Scientist: The target is a DUF2867 domain-containing protein from Bacteroidota: MKIRKTQISKTDLINQYLPANYTECLQCNFSSIQKITADDIMVAFWTAPPKWVDSLFKLRDILVKPFGIQGGNKGNRQELEKSIRTGGTFKFMSIAAKSDEETILCANDKHLVMYLSIKIEELNESDKQVTVSTLVKFHNLLGRAYFFIIYPFHCIIVKTMLKSVLKKLKQ

The starting minibinder is: SKALNEMLDGMKAMLRSLIEAQLRKARKGAKYSKKAREMAKELEAALPLLEETFKEMKEDLNQ

Predicted structure:
Amino acid sequence: MKIRKTQISKTDLINQYLPANYTECLQCNFSSIQKITADDIMVAFWTAPPKWVDSLFKLRDILVKPFGIQGGNKGNRQELEKSIRTGGTFKFMSIAAKSDEETILCANDKHLVMYLSIKIEELNESDKQVTVSTLVKFHNLLGRAYFFIIYPFHCIIVKTMLKSVLKKLKQ
Amino acid sequence: SKALNEMLDGMKAMLRSLIEAQLRKARKGAKYSKKAREMAKELEAALPLLEETFKEMKEDLNQ
Repeated sequence: MKIRKTQISKTDLINQYLPANYTECLQCNFSSIQKITADDIMVAFWTAPPKWVDSLFKLRDILVKPFGIQGGNKGNRQELEKSIRTGGTFKFMSIAAKSDEETILCANDKHLVMYLSIKIEELNESDKQVTVSTLVKFHNLLGRAYFFIIYPFHCIIVKTMLKSVLKKLKQ
Repeated sequence: SKALNEMLDGMKAMLRSLIEAQLRKARKGAKYSKKAREMAKELEAALPLLEETFKEMKEDLNQ
């Protein structure tokens, strides 16, 4: 399973939020005969992370405290899943947009806004392509500094989460 | 991997710098602050969590 970097496509729903200060687009092809939606992948991303990913979010909350950045979310996982599937809001996160193939989550605070898009395309009955796009706009200099610190961790987390979810779905 | 070790070292250095800054704030005269001491303790507690987290990350990514 190979994850490659690419560019946000003009046909992607997330394109409506450009221009941005930072963009990242990771793409992977995989085989499955299961019917898999963008919501299924988004829910798995946020409700079933590896243990060390949860620890990184805890560390993030501790590290950003001296800078006055909003801490993490001890939310109910069932409420988060419901919000994702219904297009609702869960604390500082909300579903910004959906299409048949793409679901976009928005996390907004006073320092930055981040859009995370998951798009899944059926290439044929068994071949699928998933694209995870990140788009960040800085509200202020502190948001820029915060993101500069965390972006390499973000890349590792997205790759790990994508591999973990797709490993489960290929079966 | 080499990249993960460099990230760990960088985060440890950043945490130590933040702890030192909080302790200096807490020790300067009339600027002693309960809040700065509490923040320093919270940041100090993050060091072992950081090391354990990176150990688990390395094991998972190598498997």

Colleague: All structures and binding outcomes here are computed predictions, not measurements.

Scientist: Take binder mutations L to F at position 4, E to G at 42 and F to Y at 54. Which way does binding move?

Colleague: Predicted binding deteriorates sharply, so the starting design remains our template. Glycine removes E42's salt bridge to target K65 and may loosen the second helix, while tyrosine adds a hydroxyl where F54 meets target F153. L4 only grazes target I156. The variant has no reliable modelled position, so the cause is uncertain.

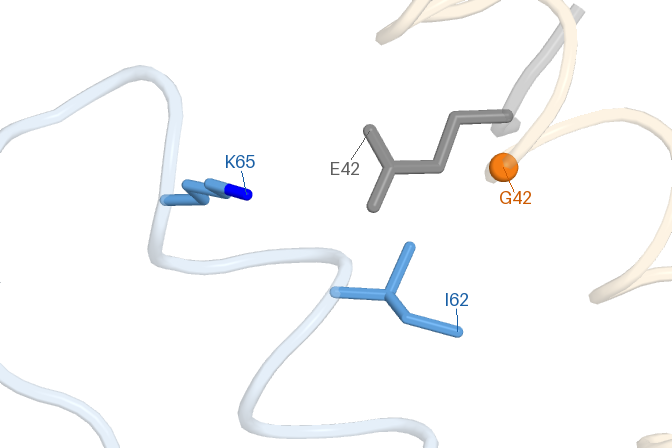
E to G at position 42 near target I62 and K65, with the old side chain gray, the new one orange and target residues blue. The close-ups each come from a single predicted structure, whose polar contacts are dashed; only those that persist from model to model count as bonds in the text.

Scientist: Suppose we had T to L at position 53, E to D at 56 and L to V at 61. Would this be a poorer binder?

Colleague: Yes, a much poorer one is predicted, with no clear placement. T53 nestles among target W52, S55, L56 and L59, where leucine may be too bulky. Shortening E56 and L61 could also matter, though they only brush the target.

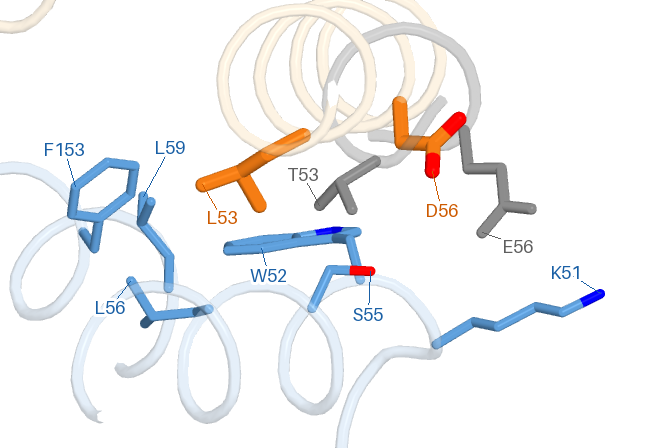
T to L at position 53 and E to D at 56, with target K51, W52, S55, L56, L59 and F153.

Scientist: What is your best estimate for L to F at position 61 alone?

Colleague: It greatly weakens predicted binding. L61 just reaches target T160. A rigid ring may fit poorly there, but such a light contact hardly explains the loss, and the new contacts are uncertain.

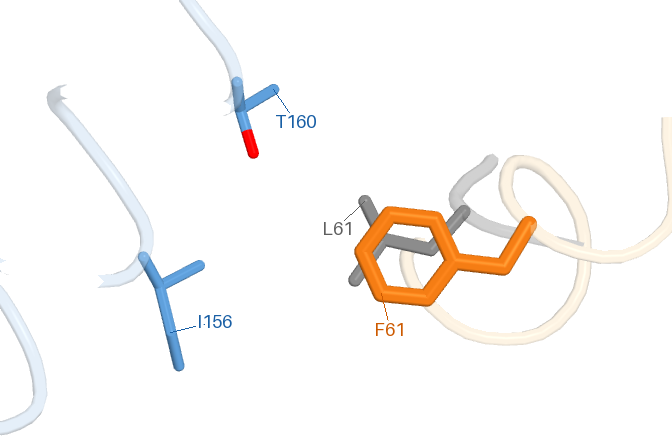
L to F at position 61, with target I156 and T160.

Scientist: Before I order M to Y at position 14, E to R at 56 and D to N at 60, do they hurt binding?

Colleague: Yes, predicted binding suffers, and the docking becomes unclear. Flexible M14 lies against target L63 and I149, where tyrosine may fit less easily. Arginine brings positive charge near target K51, and asparagine could alter D60's hydrogen bond to target W52. Any of these could contribute.

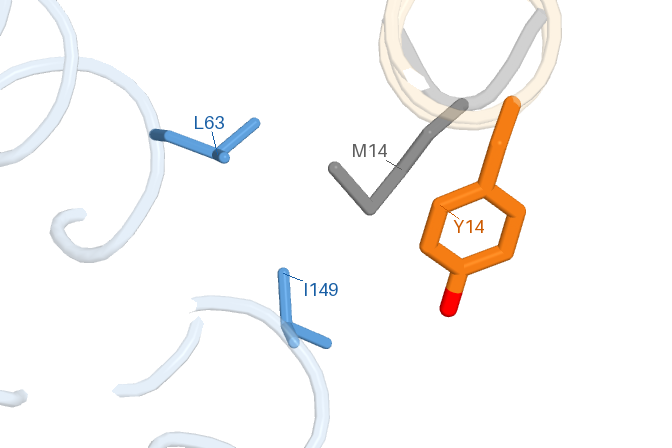
M to Y at position 14, overlaid on the template's pose, with target L63 and I149.

Scientist: Would one anticipate weaker binding from L to I at position 4, E to W at 56 and D to L at 60?

Colleague: Yes, weaker binding is expected. L4 and E56 have only glancing contacts, while D60 makes that hydrogen bond to target W52, which a leucine side chain cannot. This is a plausible cause, but no dependable complex emerges to support it.

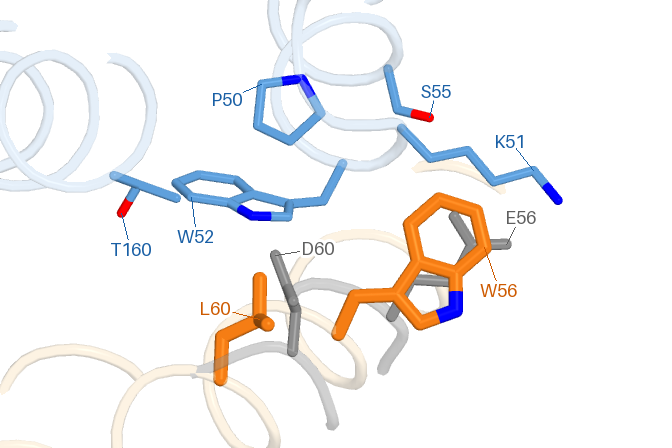
E to W at position 56 and D to L at 60, with target P50, K51, W52, S55 and T160.

Scientist: How does binding change with E to N at position 42, L to S at 49 and L to I at 50?

Colleague: It deteriorates badly in the prediction, leaving no settled arrangement. Asparagine gives up the charge facing target K65, and small, polar serine cannot cover target K58 and L59 as L49 does. Isoleucine changes the shape presented to target L59. Their separate effects are unknown.

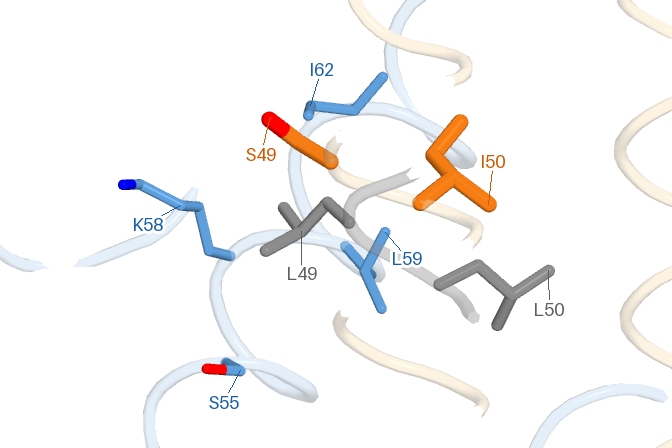
L to S at position 49 and L to I at 50, overlaid on the template's pose, with target S55, K58, L59 and I62.

Scientist: Suppose we had M to R at position 7, K to A at 41 and P to D at 48. A poorer binder?

Colleague: Yes, far poorer as modelled. K41 and P48 make no lasting contact, but M7 rests on target P152, F153 and I156. Burying a charge on that hydrophobic patch is probably costly, although the arginine cannot be reliably placed.

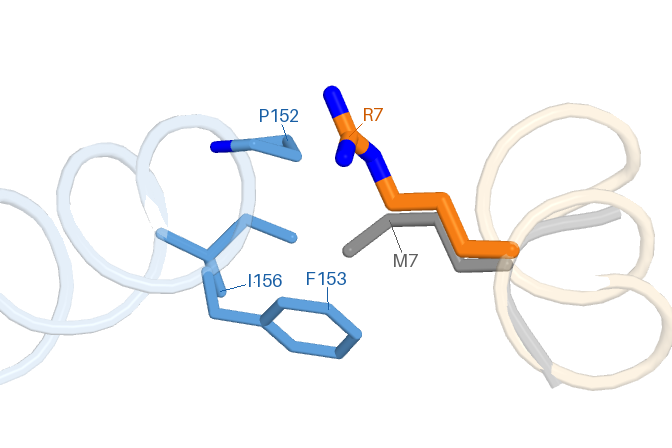
M to R at position 7, overlaid on the template's pose, with target P152, F153 and I156.

Scientist: Does L to S at position 43 strengthen, weaken or preserve binding?

Colleague: It weakens it greatly, by this prediction. L43 sits against target P66, and with serine no convincing complex forms. The leucine probably supplies needed nonpolar surface, and may also support the binder's fold.

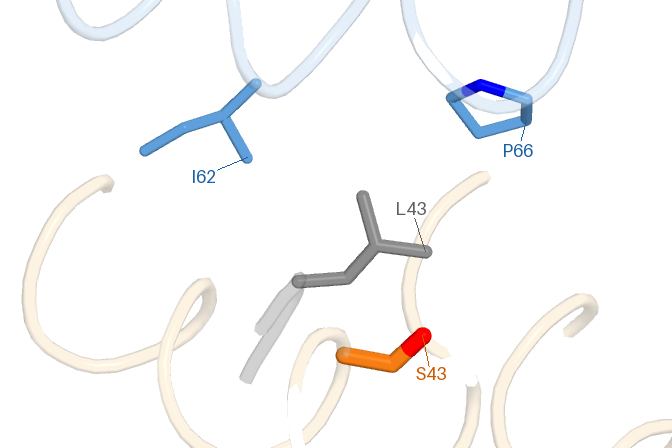
L to S at position 43, overlaid on the template's pose, with target I62 and P66.

Scientist: Before L to Y at position 15 goes on the order sheet, does it hurt?

Colleague: No, it is predicted to help, and this variant becomes the template. L15 touched target L63, whereas Y15 meets target F153, a reasonable aromatic pairing. Binder I19 now covers target L63, and Q22 hydrogen-bonds to its backbone. Meanwhile M7 leaves target P152 and F153, and M14 leaves target L63. The first helix seems to settle differently, which may explain the gain.

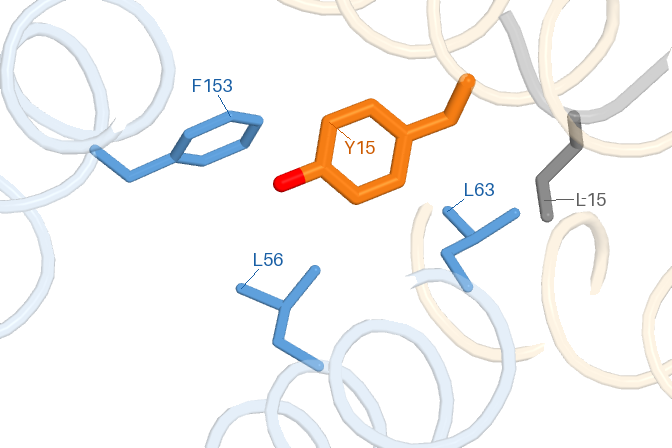
L to Y at position 15, with the old binder overlaid on the new pose, beside target L56, L63 and F153.

Scientist: Which direction does binding take with I to R at position 19, Q to L at 22 and L to I at 50?

Colleague: Steeply downward in the prediction, with no trustworthy placement. Arginine puts charge where I19 meets target L63, and leucine cannot make Q22's hydrogen bond. Isoleucine at 50, facing target L59, again comes with other mutations, so its share is unclear.

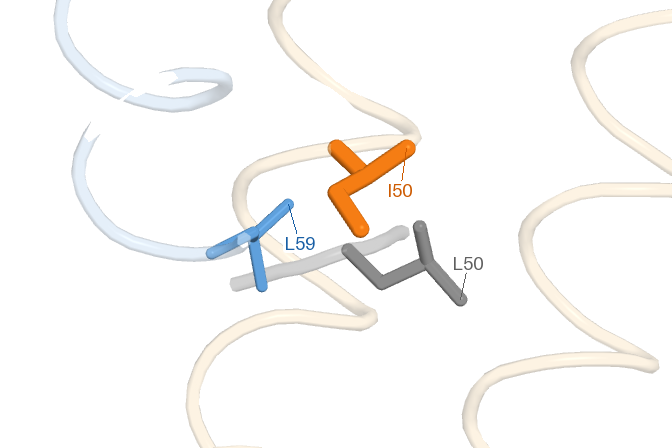
L to I at position 50, overlaid on the template's pose, with target L59.

Scientist: Would one anticipate weaker binding from L to F at position 61 on this template?

Colleague: Yes, weaker binding is expected. Here L61 lies against target I156. The ring meets target W52 instead, and binder M39 loses target P66. Phenylalanine fares worse on both templates, suggesting that leucine's shape suits this position better.

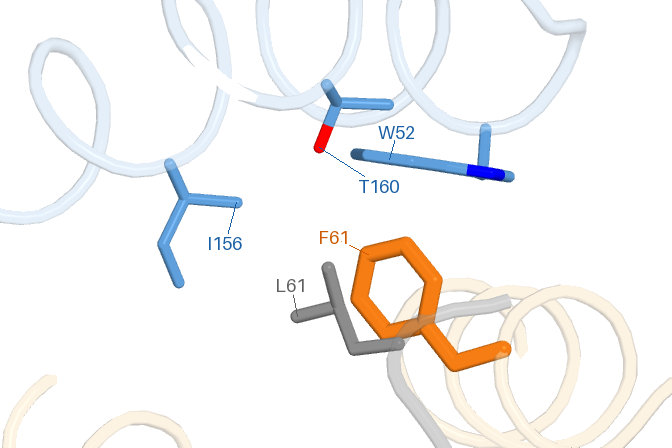
L to F at position 61, with target W52, I156 and T160.

Scientist: Suppose we had M to F at position 14, L to Y at 50 and M to L at 57. Would binding be poorer?

Colleague: Yes, much poorer as computed. M14 only skims target I149, L50 meets target L59, and M57 lies across target W52 and L56. Two rings and a branched side chain may fit these spaces badly, but the variant's geometry is too uncertain to tell.

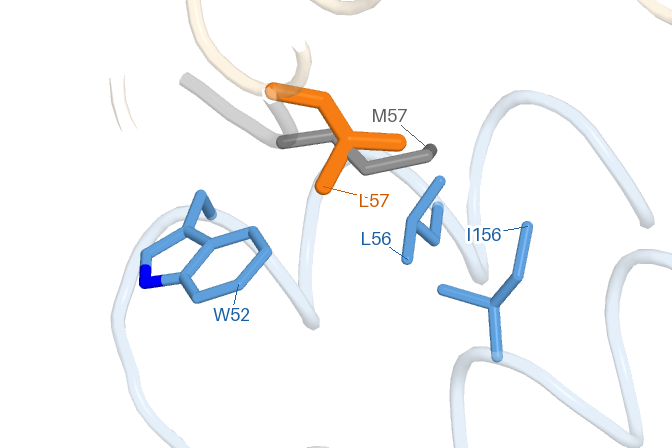
M to L at position 57, with target W52, L56 and I156.

Scientist: What is your estimate for F to A at position 54?

Colleague: Predicted binding is preserved, and the template keeps F54. Alanine loses the contact with target F153, while binder L18 gains target I149. The ring seems dispensable here, perhaps because Y15 also covers target F153.

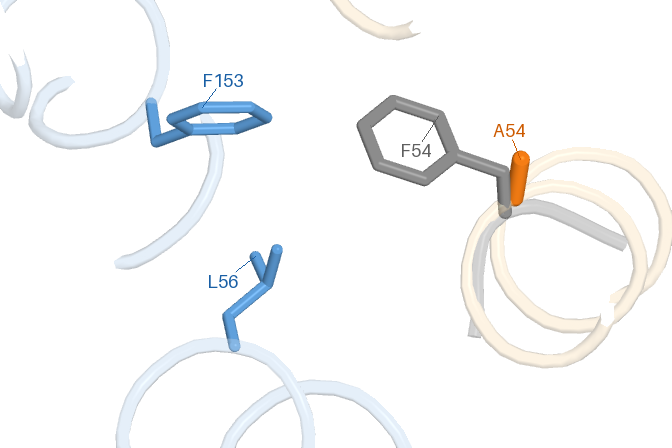
F to A at position 54, with target L56 and F153.

Scientist: Before I order Y to L at position 15, K to V at 25 and M to R at 39, do they hurt?

Colleague: No, together they improve predicted binding, making this the new template. M39 lay against target K65 and P66. R39 keeps the P66 contact and hydrogen-bonds to the backbone of target I62, perhaps outweighing repulsion from K65. The restored L15 stays on target F153, and V25 makes no consistent contact. Binder E52 gains a salt bridge to target K51, and M14 and L49 gain target I149 and K58 respectively, while L43 loses target I62. Arginine is a plausible contributor, but its effect is not isolated.

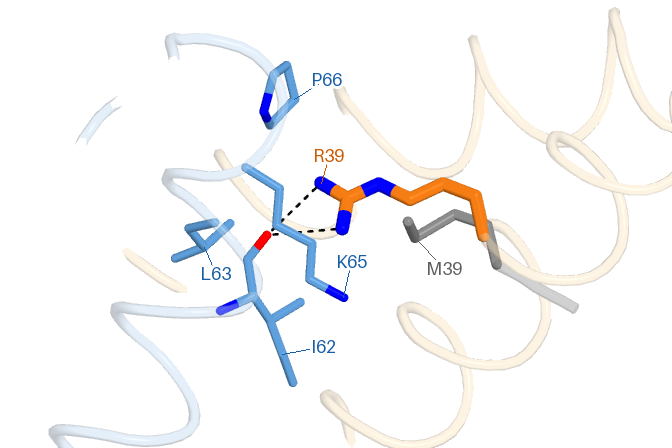
M to R at position 39, with target I62, L63, K65 and P66.

Scientist: Does R to Y at position 39 shift binding either way?

Colleague: No clear shift is predicted, so R39 stays. Tyrosine keeps the backbone hydrogen bond and lies along target I62, K65 and P66 without the charge repulsion. Binder L43 gains contact with target I62 as E42 loses it. A long hydrogen-bond donor may matter more here than charge.

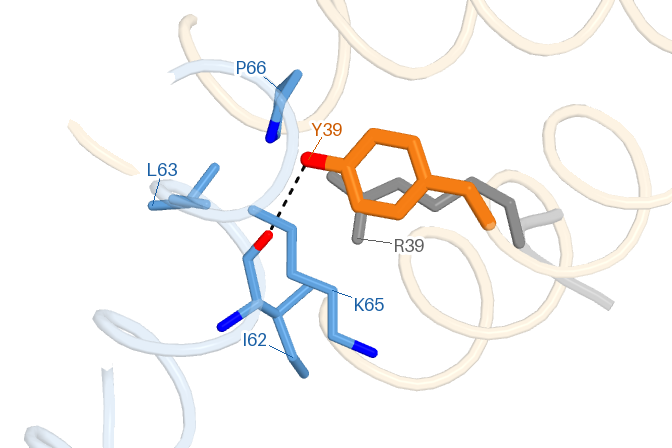
R to Y at position 39, with target I62, L63, K65 and P66.

Scientist: Would one anticipate weaker binding from E to W at position 42?

Colleague: No, comparable binding is expected, and the template stands. Tryptophan still touches target I62 but gives up the salt bridge to target K65. E52's salt bridge and T53's contact with target L59 also go. In possible compensation, R39 no longer sits near target K65, and M57 reaches target I156.

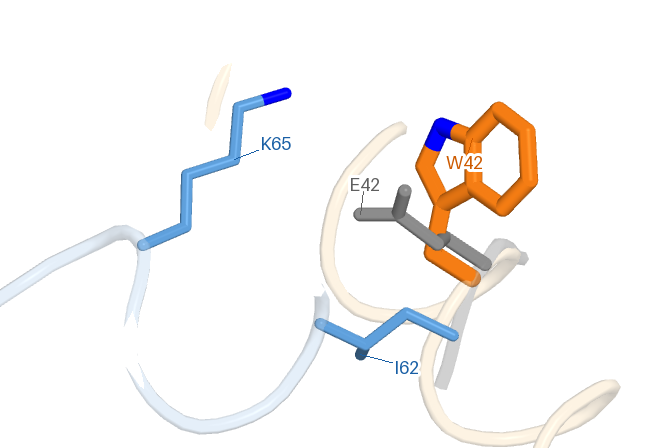
E to W at position 42, with target I62 and K65.

Scientist: Which design is best overall?

Colleague: The current template, predicted to bind far better than the start, with a confidently modelled interface. Since position 15 reverted, it differs only by K to V at position 25 and M to R at 39: SKALNEMLDGMKAMLRSLIEAQLRVARKGAKYSKKARERAKELEAALPLLEETFKEMKEDLNQ

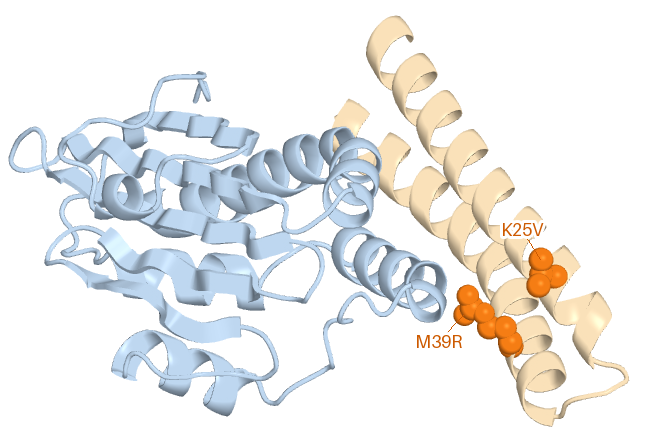
The final complex, with the target pale blue, the binder pale orange and side chains that differ from the start as orange spheres.

Scientist: What does this target want from a binder?

Colleague: The predictions favor well-fitted hydrophobic side chains over two helical patches. Binder M7, M11, M14 and L15 cover the patch formed by target I149, P152, F153 and I156. On the other, L18 and I19 meet target L63, L49 and L50 meet target L59, and compact T53, M57 and L61 gather around target W52.

They also favor hydrogen bonds around that core: Q22 and either arginine or tyrosine at 39 to the target backbone, and D60 to target W52. The ring at binder position 54 and the salt bridges from 42 and 52 appear replaceable.

Avoid serine at binder position 43 and phenylalanine at 61, each unfavorable alone. Combined mutations argue more tentatively against charge at 7 or 19, a small polar residue at 49, reshaping 14, 50, 53 or 57, and losing the hydrogen bonds at 22 and 60.